# Minibinder variants against the DNA binding domain of 6-O-methylguanine DNA methyltransferase

The target was the DNA binding domain of an Actinomycetes 6-O-methylguanine DNA methyltransferase, from a family known for repairing alkylated DNA. The site comprised helices and neighboring loops, with arginines interspersed among small and aromatic residues.

Target sequence: MGDHRRVRDVAEDYVEAVLDLVAQIPPGRASTYGVIAEAARERTGRGSARTVGRVMALYGSDVPWWRVVTASGAAAERVAGRALEALRAEGVPLTAHDPPRVDLREAGWEPGEETEPAQM

The 69-residue minibinder met this surface with an N-terminal loop and two helices.

Starting sequence: PPLPEAEFHSWKDFGEMLRDEIRNLVRRLRRERGSLSREEIERRIRDFIERVREDIEGHRIDQLEYELQ

This is the structural model for those sequences.
């Protein structure tokens, strides 16, 4: 049997891993590009904060992309308005910065934690 | 809300990601320095620099492709 599945899955497997991990982030919680990248790397052997961002930009329309921020809690600049609106609608705690940042001490989430929404 | 199809991470966003990763690396190395050999510290720094170089090149290409659309 040929190895086409492994060759095909390397690239496809990474996209799938990233999207699956982002899809697991509960409403009211947020994660970071670096945390998602580390989890994707454990599953696929490759990954970085940049490539997570790239996968999300190209393929992430059906996952909660607004729940992924930088380690300082900042939403991506080009979509910050939309991301912050969605984060506010989910009750994600935001800091008093200008622009606001996610308070990752309260709302931070890592793969392998609970998949239920934040406690109300 | 809809996600744009184009790359939405600017050079500013990339710089934020990189700065935070550097801070995290330094913090971890300081925390563990008593238990790491000099060679282990150097290896971790080299591995990190290589990943950063790859990401800079990748992000540069992504931005050029965005400009050409």
């Amino acid at each position: 049997m040929g190895d086409h599945r492994r060759v095909r899955d390397v690239a496809e497997d990474y996209v799938e891993a990233v999207l699956d991990l982002v899809a697991q982030i509960p409403p009211g919680r947020a994660s970071t590009y670096g945390v998602i990248a580390e989890a994707a790397r454990e599953r696929t052997g490759r990954g970085s904060a940049r490539t997570v961002g790239r996968v999300m930009a190209l393929y992430g329309s059906d996952v909660p992309w607004w729940r992924v921020v930088t380690a300082s809690g900042a939403a991506a600049e080009r979509v910050a308005g939309r991301a912050l609106e969605a984060l506010r609608a989910e009750g994600v705690p935001l800091t008093a910065h200008d622009p606001p940042r996610v308070d990752l001490r309260e709302a931070g989430w890592e793969p392998g934690e609970e998949t239920e929404p934040a406690q109300m | 809300p809809p996600l744009p199809e184009a790359e939405f991470h600017s050079w500013k966003d990339f710089g934020e990601m990189l700065r935070d990763e550097i801070r995290n690396l330094v913090r971890r190395l300081r925390r563990e320095r008593g238990s790491l050999s000099r060679e282990e510290i150097e290896r971790r720094i080299r591995d990190f620099i290589e990943r950063v170089r790859e990401d800079i090149e990748g992000h540069r290409i992504d931005q050029l492709e965005y400009e050409l659309q």

All complexes were modeled, so contacts and outcomes alike were predictions, not measurements. Each mutant was made from the working design, the best binder up to that point, and its substitutions were kept only if it did better. Residues belong to the binder unless identified as the target's.

## The N-terminal loop and the helical face

Phe8Val shrank a loop residue that lay against target Met56, Ala57, Ala76 and Val79. It yielded a binder predicted to grip about as firmly as the working design. Val8 had no stable contact, while Glu21 gained a salt bridge to target Arg41. The ring seemed dispensable.

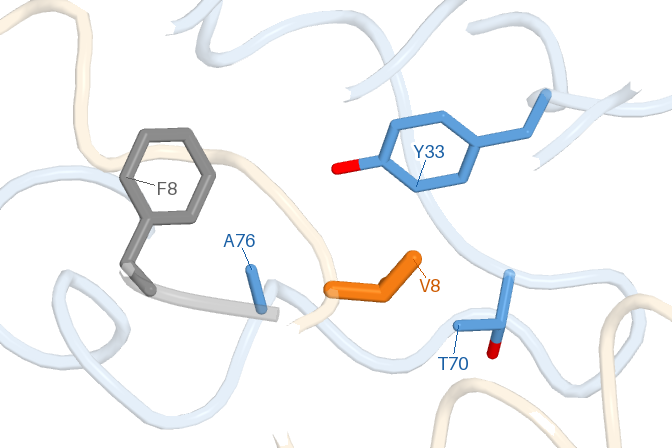
Phe8Val is overlaid near target Tyr33, Thr70 and Ala76, with the old side chain gray, the new one orange and target residues blue. These views use one predicted model apiece and draw its polar contacts as dashes; the text follows the consensus of the predictions, so the two can differ.

Pro4Glu and Glu5Leu replaced a proline that grazed target Ala57, Val79 and Arg82 and a glutamate without a regular partner. The mutant was predicted to stick about as well as the working design. Leu5 reached target Val79, perhaps offsetting contacts lost by Phe8 and Asp13.

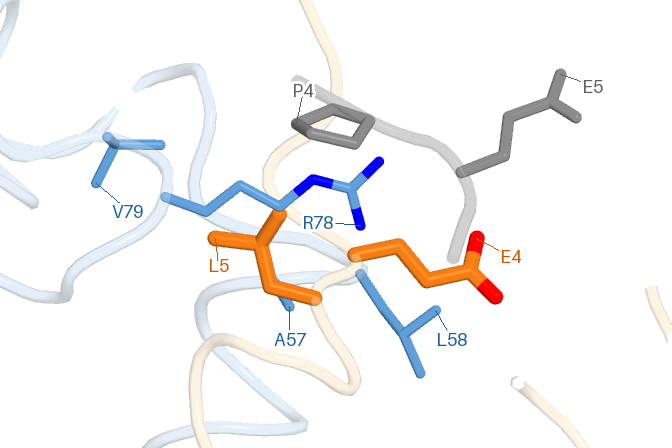
Pro4Glu and Glu5Leu are overlaid near target Ala57, Arg78 and Val79.

Ser10Gln and Asp55His altered a serine hydrogen-bonded to target Glu77 and an aspartate engaging target Ser48 and Arg50. In short, predicted binding was far worse. No reliable pose emerged. Losing the salt bridge to target Arg50 was a plausible cause, though neither substitution was isolated.

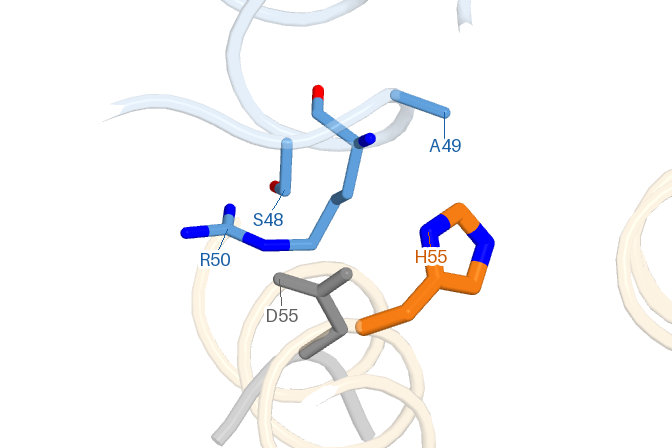
Asp55His is laid onto the earlier pose beside target Ser48, Ala49 and Arg50.

Ala6Val and Glu21Leu changed an alanine with no lasting contact and a glutamate resting on target Ala49. They yielded a far weaker predicted grip. The binder could not be placed with confidence; leucine may have suited these basic surroundings less than an acid did.

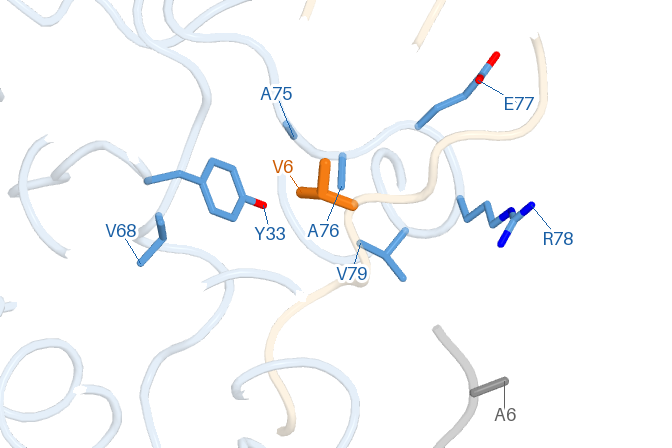
Ala6Val is laid onto the earlier pose near target Ala76, Arg78 and Val79.

Asp62Glu lengthened an acid that bridged target Arg50 and Arg54. This binder was expected to stick about as well as the working design. Glu62 kept both salt bridges, suggesting that the flexible arginines accommodated either length.

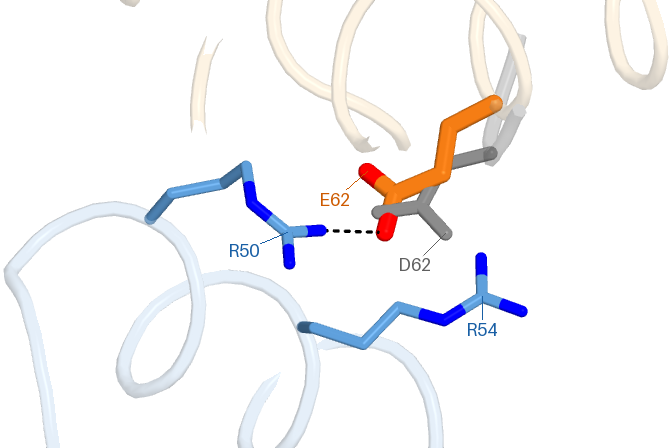
Asp62Glu is shown with target Arg50 and Arg54.

Phe8Val returned with His9Pro, which replaced a histidine that hydrogen-bonded to target Tyr33 and touched target Gly53. In a word, the prediction was neutral. Pro9 made only glancing contacts, but the Val8 backbone bonded to target Arg78, possibly compensating.

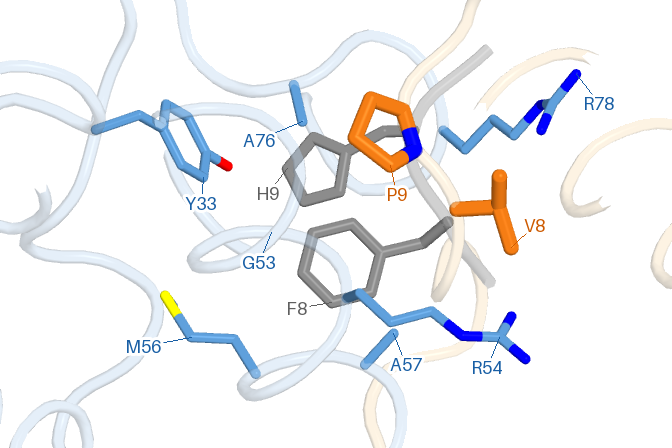
Phe8Val and His9Pro appear near target Tyr33, Gly53 and Arg78.

Met17Phe and Asp20Glu enlarged two first-helix residues, one against target Tyr33 and Ala49, the other bonded to the backbone of target Ala71. The resulting binder was predicted to grip far less firmly. Its pose was uncertain; a rigid ring may have fitted poorly where methionine could bend.

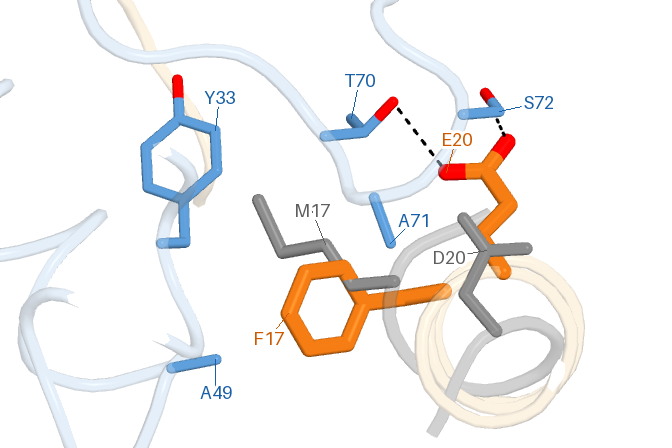
Met17Phe and Asp20Glu are shown with target Tyr33, Ala49 and Ala71.

Asp62Gln neutralized the acid paired with target Arg50 and Arg54. The mutant was predicted to stick worse than the working design. No dependable pose was obtained, but the tolerance of similarly sized glutamate pointed to the lost charge.

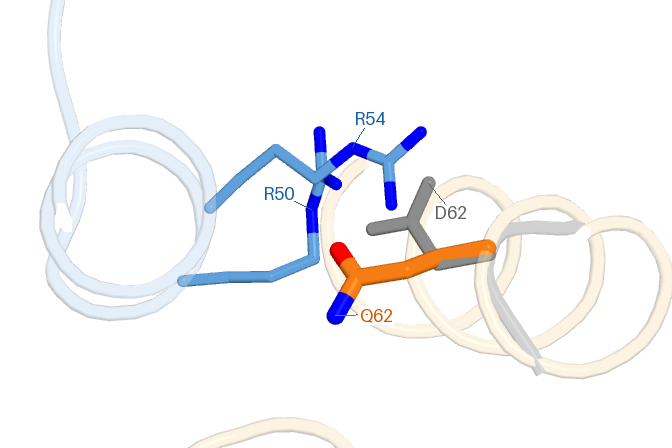
Asp62Gln is laid onto the earlier pose beside target Arg50 and Arg54.

Glu16Ile and Asp20Tyr replaced an acid that brushed target Thr70 and Ser72 and the acid bonded to target Ala71. The computed verdict was far worse. The binder's placement was unresolved, and bulkier, less polar groups may have suited this target loop poorly.

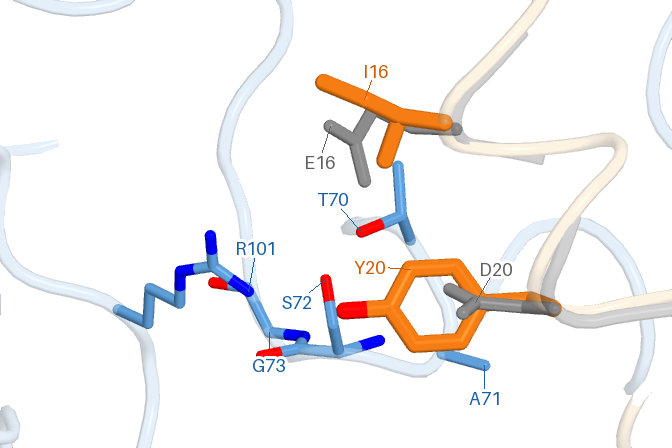
Glu16Ile and Asp20Tyr are laid onto the earlier pose near target Thr70, Ala71 and Ser72.

Glu65Asp shortened a salt-bridge partner of target Arg54. It yielded about the same predicted grip. Asp65 made no consistent contact, so that bridge probably contributed little. The starting sequence remained the working design.

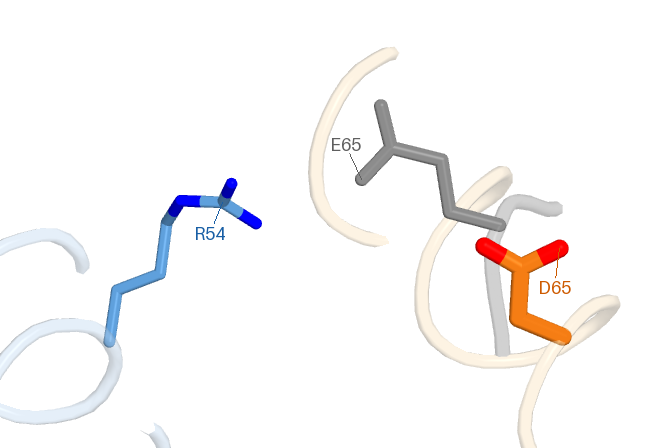
Glu65Asp is shown with target Arg54.

## The surface around target Gly34 and Arg50

Glu21Asp and Gly58Gln changed the glutamate on target Ala49 and a glycine that skimmed target Arg50. The binder bearing them was predicted to stick far better and became the working design. Asp21 nestled against target Ser48, Ala49 and Arg50, hydrogen-bonding to the backbone of the latter two and forming a salt bridge with the arginine. Gln58 lay against target Arg54, while Met17 and Leu18 gained contact with target Arg50. Aspartate often caps exposed backbone amides at the start of a helix, a plausible role here, although the two substitutions could not be credited separately.

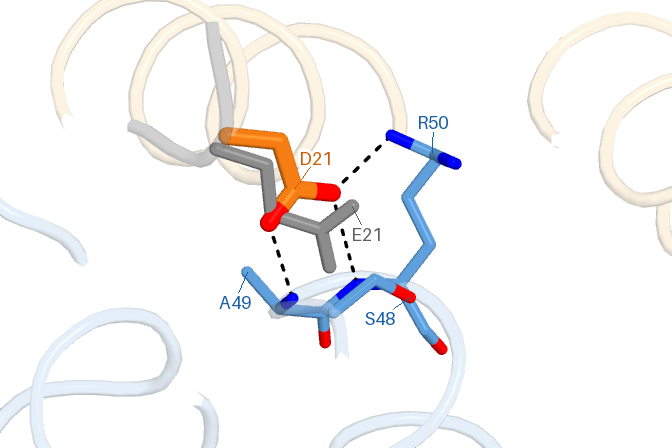
Glu21Asp is overlaid beside target Ser48, Ala49 and Arg50.

Pro2Val and Met17Ala replaced a proline lightly touching target Ser61 and the methionine spanning target Tyr33, Ala49 and Arg50. Put briefly, the prediction was far worse. No trustworthy pose resulted; alanine may have left a gap in the middle of the interface.

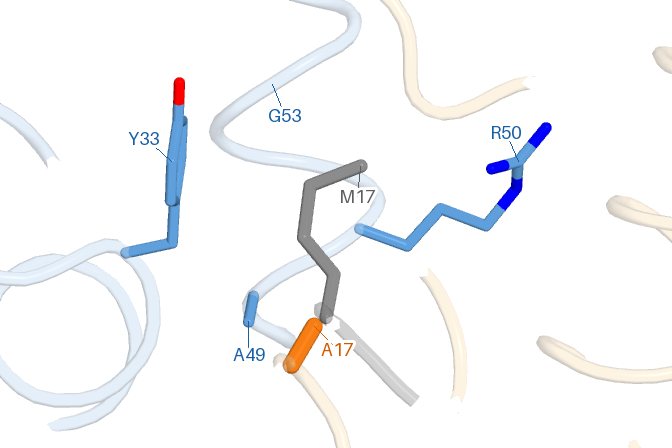
Met17Ala appears with target Tyr33, Ala49, Arg50 and Gly53.

Asp20Glu, on its own, extended an acid now bonded to the backbone of target Gly34. It yielded a firmer predicted grip and was carried forward. Glu20 kept that bond, added one to target Thr32 and settled against target Gly34 and Ala71, presumably through its longer reach. This cast suspicion on Met17Phe in the earlier pairing, although the background had since changed.

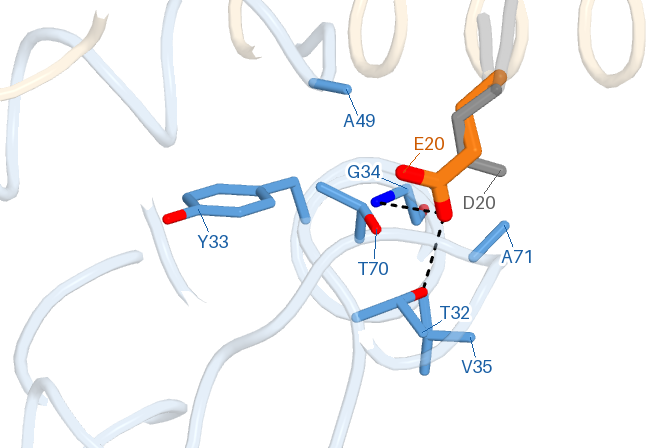
Asp20Glu is shown with target Thr32, Gly34 and Ala71.

Asp55Gln and Tyr66Trp altered a salt-bridge partner of target Arg50 and a ring resting on target Arg78. The mutant was expected to stick far worse than the working design. Its pose was unreliable. Both mutants lacking Asp55 had fared badly, hinting that its charge mattered, but each carried a second substitution.

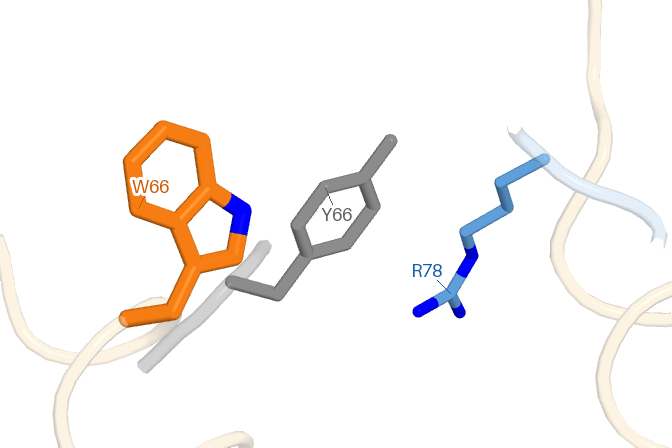
Tyr66Trp is laid onto the earlier pose beside target Arg78.

## The patch around target Val79 and the binder's first helix

Glu7Phe and Phe8Val replaced a glutamate that grazed target Ala57 and Arg78 and the ring on target Ala57, Ala76 and Val79. In a word, predicted binding was better, and both substitutions entered the working design. Phe7 covered target Ala57 and Val79, and the Val8 backbone bonded to target Arg78. Leu3 gained a backbone bond to target Ser61, and Pro4 met target Val79 and Arg82. Shifting the ring by one position may have seated the whole loop better on this nonpolar patch.

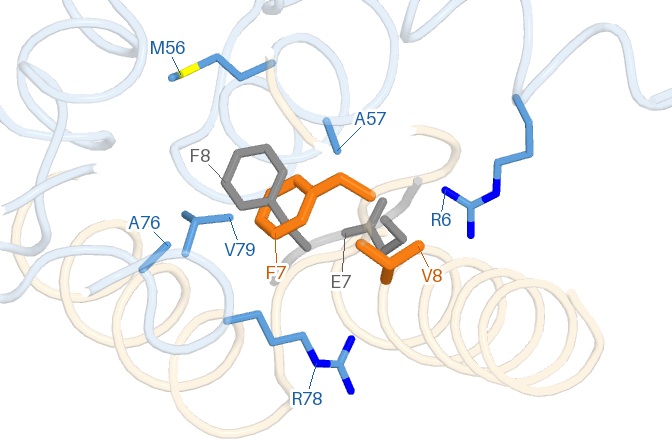
Glu7Phe and Phe8Val appear near target Ala57, Arg78 and Val79.

Pro1Val replaced the terminal residue, which touched target Trp66 and bonded through its backbone to target Trp65. It yielded a far weaker predicted grip. Val1 had no stable partner, and Pro2, Leu3 and Pro4 all lost contacts, although Phe7 and Glu16 gained some. Proline's rigidity may have held the terminus in place.

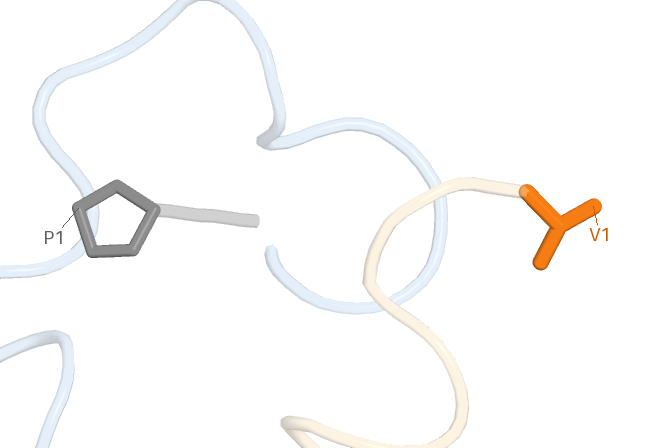
Pro1Val is shown as an overlay, with no target residue near enough to draw.

Leu3Pro and His9Phe changed a leucine contacting target Gly60, Ser61, Trp65 and Val79 and a histidine bonded to target Tyr33 and, through its backbone, target Arg78. The binder was predicted to stick worse than the working design. Pro3 touched only target Ser61. Phe9 spread over target Tyr33, Gly53, Ala57 and Ala76, which apparently did not repay the lost hydrogen bonds and leucine packing.

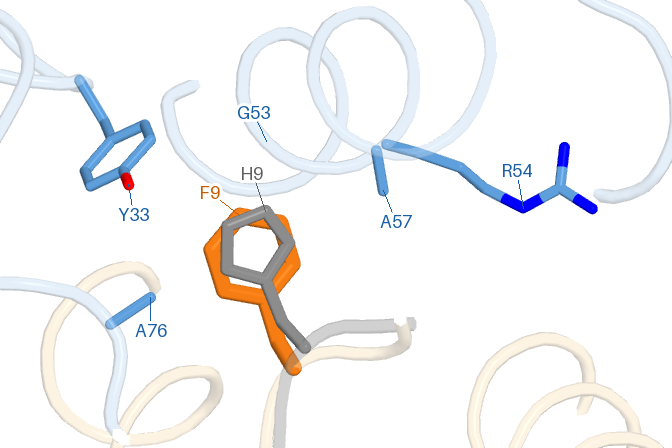
His9Phe is shown with target Tyr33, Gly53, Ala57 and Ala76.

Asp21Glu and Arg28Ala altered the acid seated at target Ala49 and Arg50 and an arginine paired with target Glu38. In sum, the prediction was far worse. Glu21 kept its bond to the backbone of target Ala49 but left target Arg50 for target Arg41, and Ala28 made no lasting contact. Either loss could have contributed.

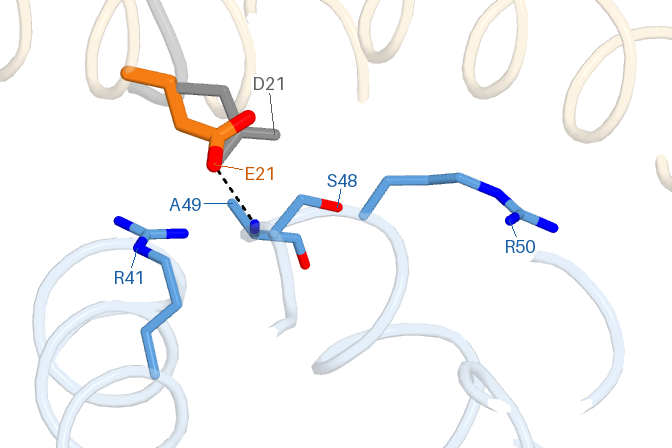
Asp21Glu appears with target Arg41, Ser48, Ala49 and Arg50.

Leu3Ile and Glu20Gln replaced the leucine against target Gly60, Trp65 and Val79 and the acid bonded to target Thr32 and Gly34. They yielded a binder predicted to grip less firmly. Ile3 touched only target Ser61, Gln20 lost its hydrogen bonds, and the backbones of Pro1, Pro2 and His9 lost theirs. Branching near the backbone may have displaced the loop, and an amide may have been a poorer acceptor than the carboxylate.

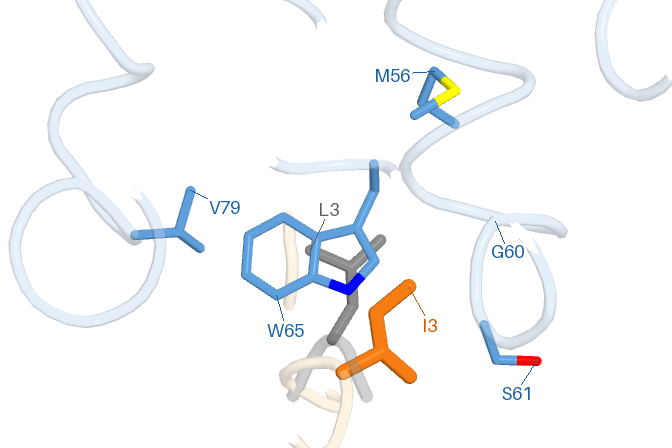
Leu3Ile is shown with target Gly60, Ser61, Trp65 and Val79.

## The whole interface

The best design carried Glu7Phe, Phe8Val, Asp20Glu, Glu21Asp and Gly58Gln. It was predicted to bind far better than the start, and its interface was modeled with confidence.

Final sequence: PPLPEAFVHSWKDFGEMLREDIRNLVRRLRRERGSLSREEIERRIRDFIERVREDIEQHRIDQLEYELQ

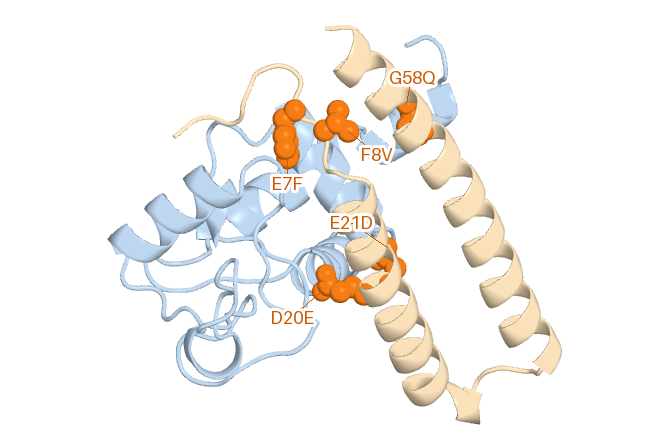
The final complex shows the target in pale blue, the binder in pale orange and the substituted side chains as orange spheres.

The predictions favored first-helix acids matched in length to their sites: a longer glutamate at position 20 for target Thr32 and Gly34, and a shorter aspartate at 21 for target Ala49 and Arg50. Beside them, flexible Met17 filled the space by target Tyr33. On the second helix, Asp55, Gln58 and Asp62 faced target Arg50 and Arg54, with glutamate also tolerated at 62. In the loop, the favored arrangement placed Pro1 and Leu3 by the target's tryptophans, an aromatic at 7 over target Ala57 and Val79, valine at 8, and a hydrogen-bonding histidine at 9.

The predictions argued against valine at position 1 and loss of charge at 62. Less certainly, because the substitutions came in pairs, they disfavored neutralizing positions 20, 21 or 55, putting alanine or phenylalanine at 17, and exchanging Leu3 for proline or isoleucine.